# Nanobody mutations against a RelE/ParE family toxin

The target is a type II toxin-antitoxin system RelE/ParE family toxin.

Target sequence: MWEVKVGKDVLKRAEKLPPANRKKLLEFIRGLYVTPFPQGFDVVPVKGKKAKKFGKRGVYRVRIGDYRLIYTVNWEDRIISLVELNPRGRAYK

Starting nanobody (VHH), numbered sequentially along the chain: EVQLVESGGGVVQPGGSLRLSCVASRIDYNLDFMAWYRQTPGNQRDWLATIDDEDDTHYADSVKGRFTVSRDNAKNTVYLQMNSLRPEDTALYYCRDMDNGYWGQGTLVTVSS

Folding the sequences together gives this model.
């Protein structure tokens, strides 16, 4: 069992998602309470300088439609934190 | 072209042990971040264990203390040692390359008297 914390910026951006993408994001979040790697989602580790921003280890990225969600896994405290939700190929005003 | 091949599955009685192997088809293949999953009929694949490039290991609660993941780079192989097996451990077991997203074809483990 995992605690899942959703960053304020992620929550705000999630409210602006198209309904299909928001539904898929919620499905992913529901899975995170059970496992850091929900099946059916393309999770890859984040490495290099970007991982160092959040710690060298336990940083992951998942594709949710045209969006990319970055989350961290604190294995010791069993906390998963959703820290960035970024669109790709979309202009935002 | 790279394939991951699991082996070592079979039929075992409750309380028994099995060791699964996952071998990459190319000797120069990178096994830096590998995971084991399992799947029962009608369900999604469940994550069981990971081993990263620094040999740090992590386990799902359902298998912690009973299963051990390890890596032998000389043999290009990742292992899952399964002890104290239970009927609920009956499943198709997969290894996964977390960096590239590749899956093996799976090896069947049946725990039954």
């Amino acid at each position: 069992m995992w605690e899942v914390k959703v960053g304020k910026d992620v929550l705000k951006r999630a409210e602006k998602l198209p309904p299909a993408n928001r539904k898929k994001l919620l499905e992913f979040i529901r899975g995170l309470y059970v496992t850091p790697f929900p099946q059916g989602f393309d999770v890859v580790p984040v490495k290099g300088k970007k991982a160092k921003k959040f710690g060298k280890r336990g940083v992951y990225r998942v594709r949710i439609g045209d969006y990319r969600l970055i989350y961290t896994v604190n294995w010791e405290d069993r906390i998963i934190s959703l820290v960035e939700l970024n669109p790709r190929g979309r202009a935002y005003k | 072209e790279v394939q991951l091949v699991e082996s070592g599955g079979g039929v075992v009685q409750p309380g028994g042990s099995l060791r699964l192997s996952c071998v990459a088809s190319r000797i120069d293949y990178n096994l830096d971040f590998m995971a084991w999953y399992r799947q029962t009929p009608g369900n999604q694949r469940d994550w069981l264990a990971t081993i990263d490039d620094e040999d740090d290991t992590h386990y799902a609660d359902s298998v912690k203390g009973r299963f051990t993941v390890s890596r032998d780079n000389a043999k290009n192989t990742v292992y899952l040692q399964m002890n104290s097996l239970r009927p609920e451990d009956t499943a198709l077991y997969y290894c996964r390359d977390m960096d590239n997203g590749y899956w093996g074809q799976g090896t069947l483990v049946t725990v039954s008297s």

All structures and binding outcomes described here come from computation, not from experimental measurement.

## 1. R96→S and D99→F

Two charged CDR3 residues of the nanobody become a small polar residue and an aromatic one. Their original contacts are unknown, because the starting design, which is the first template, has no reliable placement on the toxin. The candidate ranks worse. Its placement is also uncertain, so no contact explains the decline.

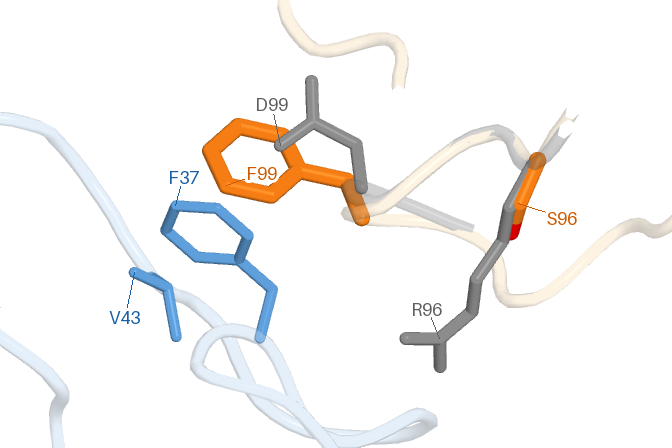
R96→S and D99→F near toxin F37 and V43, with the old binder laid onto the new pose (old side chains gray, new ones orange, target residues blue). In every panel, a dashed line is a polar contact in that particular model; the text follows the consensus of the predictions, so the two can differ.

## 2. H58→F

In CDR2, H58, which has no known partner in the starting design, becomes a purely hydrophobic ring. This mutation is predicted to diminish binding. The model again settles on no trustworthy pose, leaving the cause open.

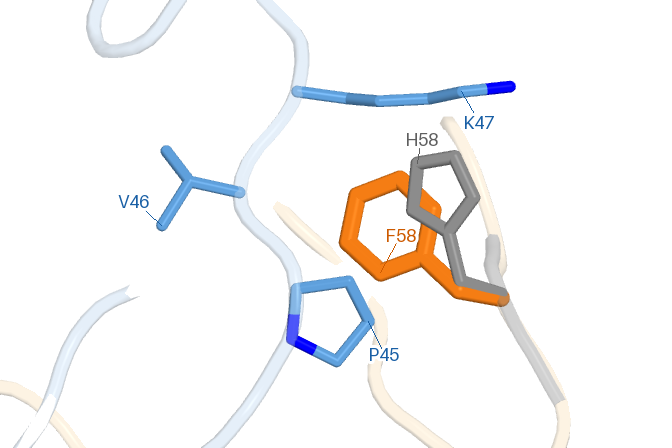
H58→F near toxin P45, V46 and K47, with the old binder laid onto the new pose.

## 3. R96→Y

CDR3 residue R96, likewise without assignable contacts, exchanges its positive charge for a phenol ring. The candidate ranks better and becomes the template. Y96 makes no persistent contact with the toxin, so the benefit may be indirect, perhaps through the shape of the loop.

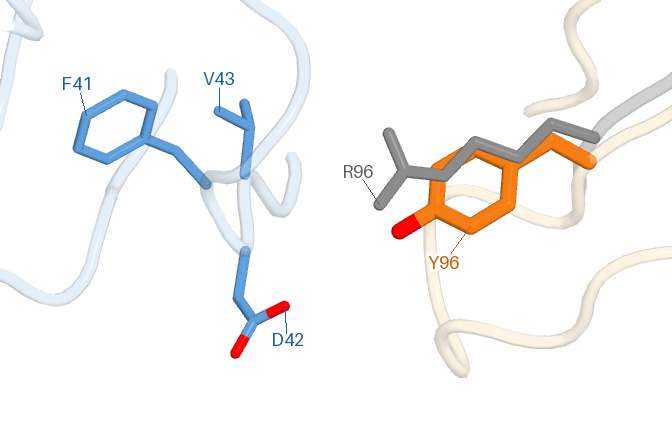
R96→Y beside toxin F41, D42 and V43.

## 4. F33→V and H58→M

In the new template, CDR1 residue F33 rests against toxin P45 and K47, and H58 lies against toxin W75. With both rings replaced by nonaromatic side chains, the candidate ranks far worse and has no dependable pose. Flat rings suit proline and tryptophan surfaces, so either loss could be responsible.

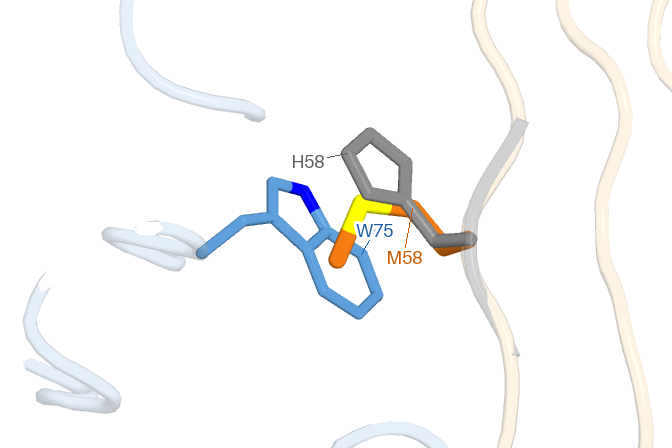
H58→M near toxin W75, with the variant laid onto the earlier design's pose.

## 5. H58→L and D99→Y

Leucine replaces the histidine that meets toxin W75, while tyrosine replaces D99, which forms a salt bridge with toxin K47. Together they are predicted to diminish binding sharply. The nanobody can no longer be placed with confidence, possibly because a ring contact and a charge pair disappear at once.

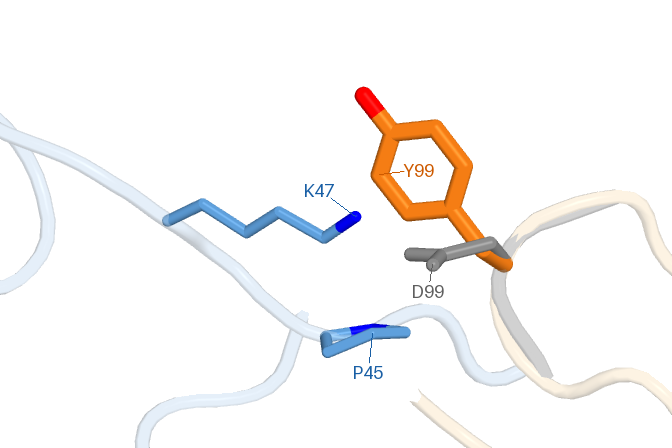
D99→Y near toxin P45 and K47, with the variant laid onto the earlier design's pose.

## 6. F33→L

The only mutation here turns the ring touching toxin P45 and K47 into a smaller, branched hydrophobic group. It ranks far worse, and no reliable pose remains. Hydrophobicity alone seems insufficient at position 33, where the broad face of phenylalanine probably covers the toxin surface more fully.

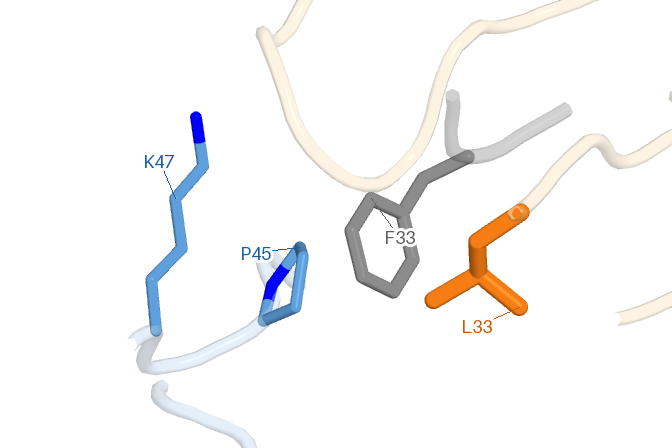
F33→L beside toxin P45 and K47.

## 7. F33→L and D99→T

The same leucine, in place of the ring on toxin P45 and K47, is paired with a neutral threonine in place of the aspartate that bridges to K47. A large drop in binding is predicted, and the placement is uncertain. F33→L alone already has this effect, so little can be concluded about threonine.

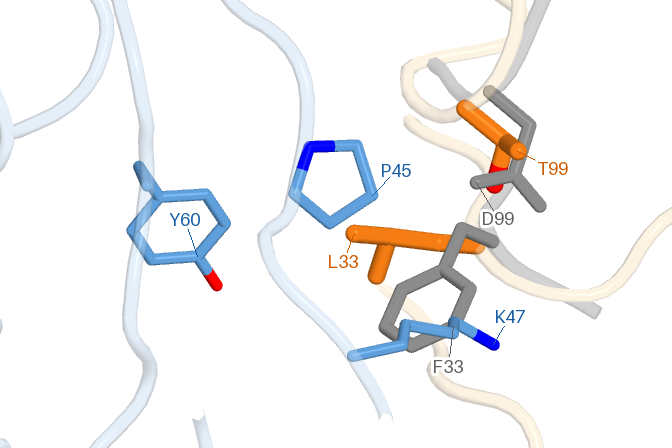
F33→L and D99→T near toxin P45, K47 and Y60.

## 8. T50→D and D99→Q

CDR2 residue T50, which only grazes toxin F37, gains a negative charge, while D99 loses the charge that pairs with toxin K47. The candidate ranks far worse and lacks a credible pose. A carboxylate beside a phenyl ring may be costly to bury, but that cost cannot be separated from the lost salt bridge.

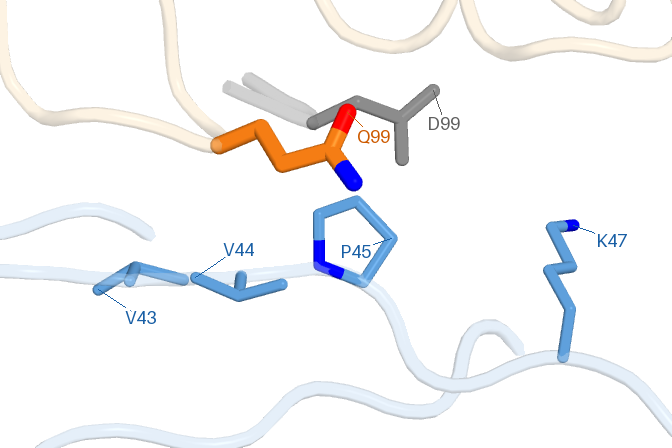
D99→Q near toxin V43, V44, P45 and K47.

## 9. F33→L and D99→R

Leucine again replaces the ring on toxin P45 and K47, and the acidic partner of K47 becomes basic. The pair is predicted to diminish binding greatly, with no well-defined pose. Arginine could repel the lysine, although the leucine is enough to account for the result.

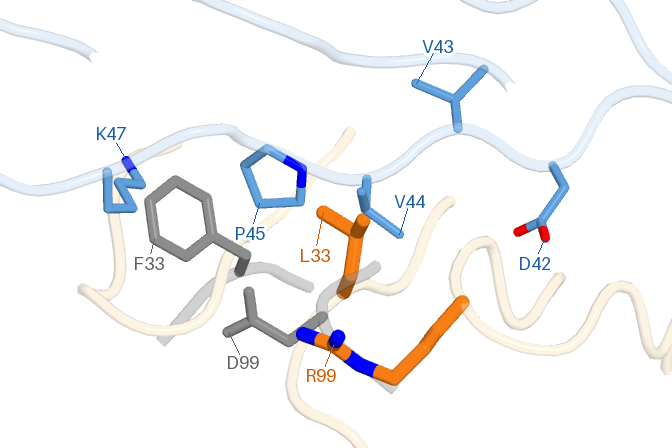
F33→L and D99→R near toxin D42, V43, V44, P45 and K47.

## 10. Y29→S and D32→G

Two CDR1 residues without lasting toxin contacts become smaller. These mutations are predicted to boost binding, and both pass into the template. Neither new residue makes a steady contact, but nanobody F33 now also reaches toxin Y60, and nanobody D53 gains a salt bridge with toxin K47. A more pliable CDR1 may let these residues settle better, though neither mutation is tested alone.

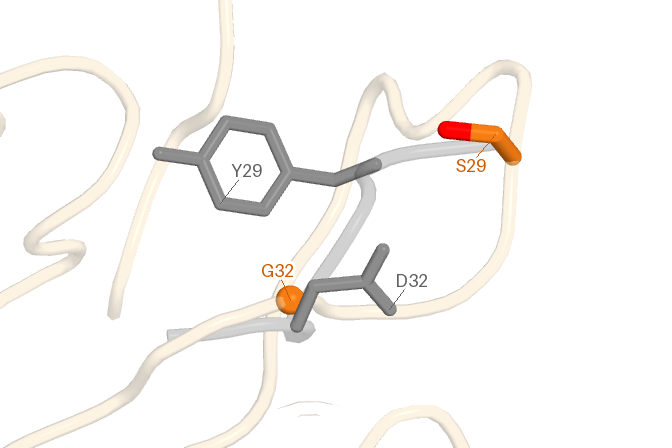
Y29→S and D32→G, with no toxin residue close enough to be drawn.

## 11. E54→G

CDR2 residue E54, which forms a salt bridge with toxin R57, is stripped of its side chain. The candidate ranks about the same, and the template keeps E54. Glycine makes no stable contact, suggesting that this bridge contributes little, as is common for charge pairs exposed to water.

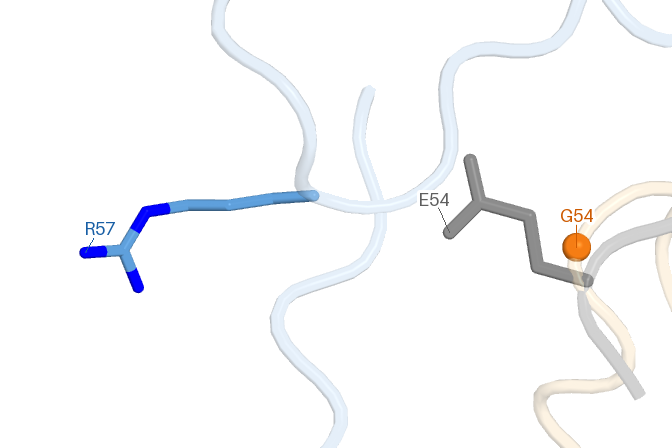
E54→G beside toxin R57.

## 12. H58→M and D99→L

Aliphatic side chains replace both the ring against toxin W75 and the acid paired with toxin K47. The result ranks far worse, and its docking position is unresolved. As in candidate 5, hydrophobic replacements apparently cannot make up for the two interactions removed together.

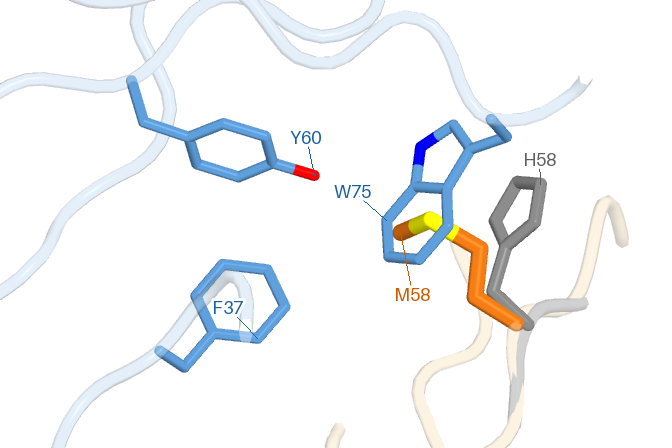
H58→M near toxin F37, Y60 and W75, with the variant laid onto the earlier design's pose.

## 13. D99→S

The aspartate bridging to toxin K47 is now changed on its own, to serine. Predicted binding diminishes. S99 merely brushes toxin P45, which suggests that the bridge is useful in this pose and that serine supplies nothing in its place.

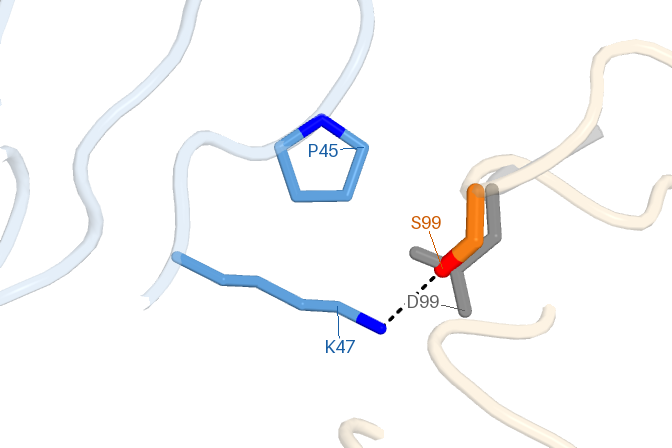
D99→S beside toxin P45 and K47.

## 14. F33→L and D53→G

F33, now lying against toxin P45, K47 and Y60, becomes leucine, and CDR2 residue D53, a salt-bridge partner of K47, becomes glycine. This candidate ranks worse. L33 retains only P45, and G53 has no consistent contact. The shorter reach of leucine fits candidate 6, although the missing acid may share the responsibility.

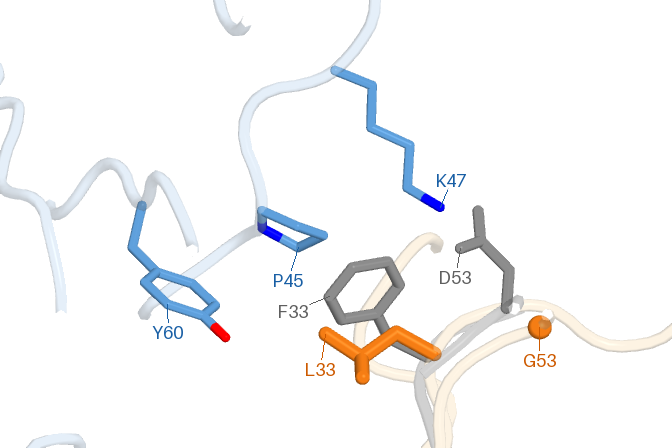
F33→L and D53→G near toxin P45, K47 and Y60.

## 15. Y96→G and D99→Y

Y96, in faint contact with toxin V43, becomes glycine, and D99, paired with toxin K47, becomes tyrosine. The combination is predicted to diminish binding severely. G96 has no steady partner, Y99 lies against toxin P45, and nanobody M98 loses its own contact with that proline. Nanobody F33 picks up toxin F37, but the added packing appears not to repay the lost bridge and the disturbance to CDR3.

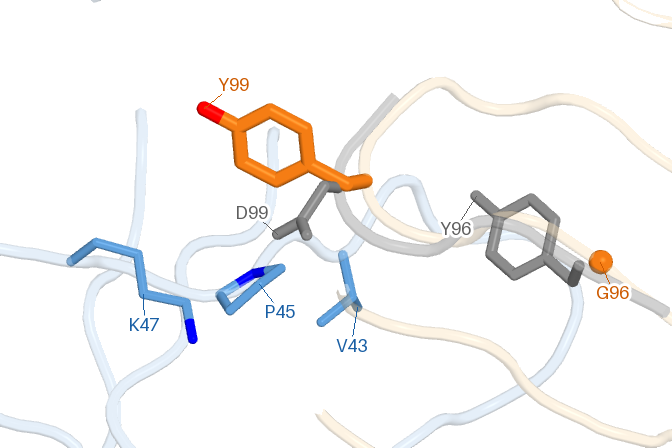
Y96→G and D99→Y near toxin V43, P45 and K47.

## 16. Y96→R and D99→G

Position 96 returns from the tyrosine skimming toxin V43 to its original arginine, while glycine replaces the aspartate paired with toxin K47. The candidate ranks far better and becomes the template.

The pose shifts. R96 forms a salt bridge with toxin D42 and hydrogen bonds to the backbone of toxin Q39 and F41, while G99 bonds backbone to backbone with toxin V43. Nanobody F33 gains toxin F37 and V43, and framework residue Y37 hydrogen bonds to the backbone of toxin F37. In exchange, nanobody D53 and D99 give up toxin K47, and M98 leaves toxin P45.

Glycine may allow CDR3 to lie close along the toxin strand, bringing the arginine within reach of its partners. The starting design also has R96 yet no reliable pose, so its value seems to depend on its surroundings, and the gain belongs to the pair.

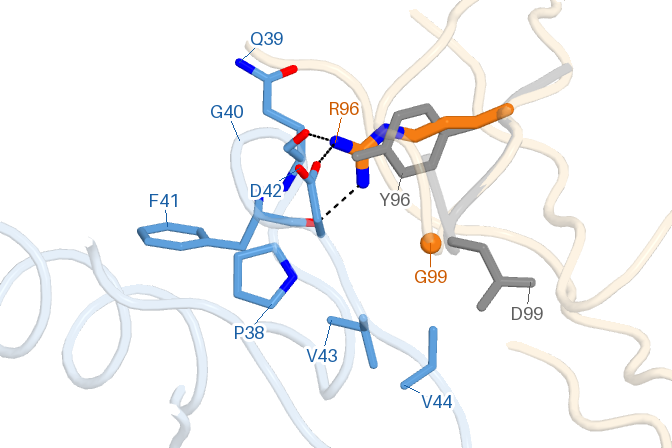
Y96→R and D99→G along toxin P38 to V44, with the old binder laid onto the new pose.

## 17. D56→R and M98→I

CDR2 residue D56, salt-bridged to toxin K47, has its charge reversed. Isoleucine replaces CDR3 residue M98, which contacts toxin F37 and shares a backbone hydrogen bond with toxin V43. The candidate ranks far worse.

R56 finds no steady partner, whereas I98 keeps both interactions and adds packing against V43. Other contacts appear as well: nanobody W47 with toxin T35, D53 with toxin K47, and R96 with the backbone of toxin P38. These gains do not explain the decline. A positive charge near K47 is the likelier cause, though isoleucine is not cleared.

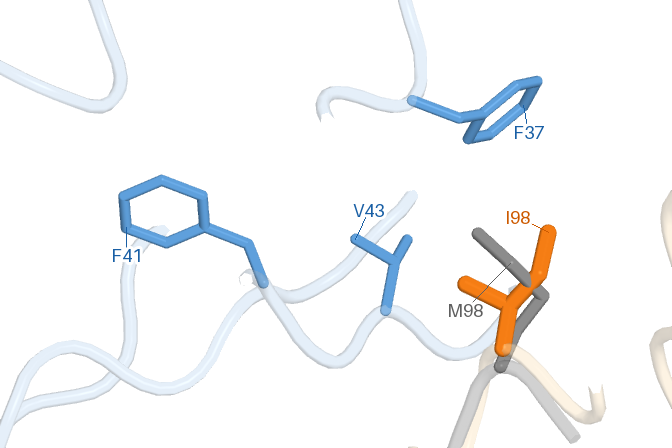
M98→I beside toxin F37, F41 and V43.

## 18. H58→S and G101→E

H58, which both hydrogen bonds to and lies against toxin W75, becomes serine. CDR3 residue G101, barely in reach of toxin D42, becomes glutamate. Binding is predicted to diminish substantially.

S58 still touches W75 but lacks the hydrogen bond, and E101 puts a negative charge close to D42. Nanobody M98 gains contact with toxin V43, while R96 loses its bond to the backbone of toxin Q39. Charge repulsion and the lost hydrogen bonds are all plausible contributors.

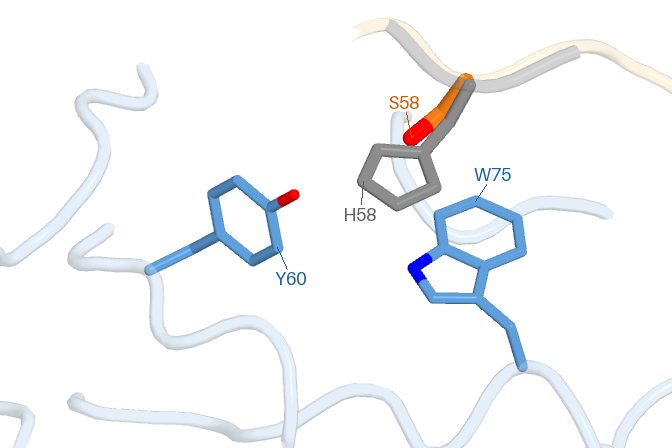
H58→S near toxin Y60 and W75.

## Final design and target preferences

Candidate 16 is the best overall. It ranks far better than the start, has a confidently predicted interface, and differs from the start by Y29→S, D32→G and D99→G.

Final sequence: EVQLVESGGGVVQPGGSLRLSCVASRIDSNLGFMAWYRQTPGNQRDWLATIDDEDDTHYADSVKGRFTVSRDNAKNTVYLQMNSLRPEDTALYYCRDMGNGYWGQGTLVTVSS

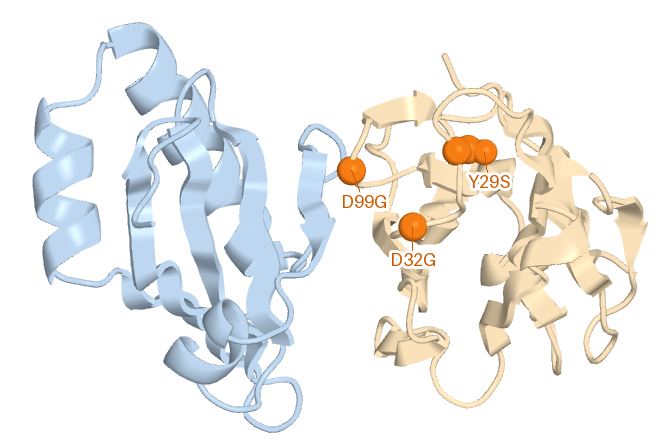
The whole final complex, with the toxin pale blue, the nanobody pale orange and side chains that differ from the start as orange spheres.

The predictions favor a CDR3 that runs along the toxin strand at D42 and V43. Nanobody R96 supplies a positive charge for D42 and hydrogen bonds to the preceding loop, while M98 and G99 pair with the backbone of V43. R96 and G99 are supported as a combination, in a design that also carries S29 and G32.

They also favor aromatic contact with the toxin's hydrophobic surface. Nanobody F33 spans toxin F37, V43, V44, P45 and Y60, and nanobody H58 offers toxin W75 both a ring and a hydrogen bond. Every candidate replacing either residue ranks worse, although only F33→L and H58→F are tested alone.

Acidic residues suit the toxin's basic ones, with nanobody D52, E54 and D56 surrounding toxin K47 and nanobody D61 pairing with toxin R78. The framework completes the modelled interface: nanobody W47 covers toxin P36, F37 and W75, while nanobody Y37, Q44, R45 and W103 gather around toxin Q39. These framework contacts are untested by mutation.

The predictions disfavor smaller aliphatic residues at nanobody position 33 and the loss of histidine at 58. On the weaker evidence of paired mutations, they also argue against bulky side chains at 99, positive charge facing toxin K47 and negative charge beside toxin D42.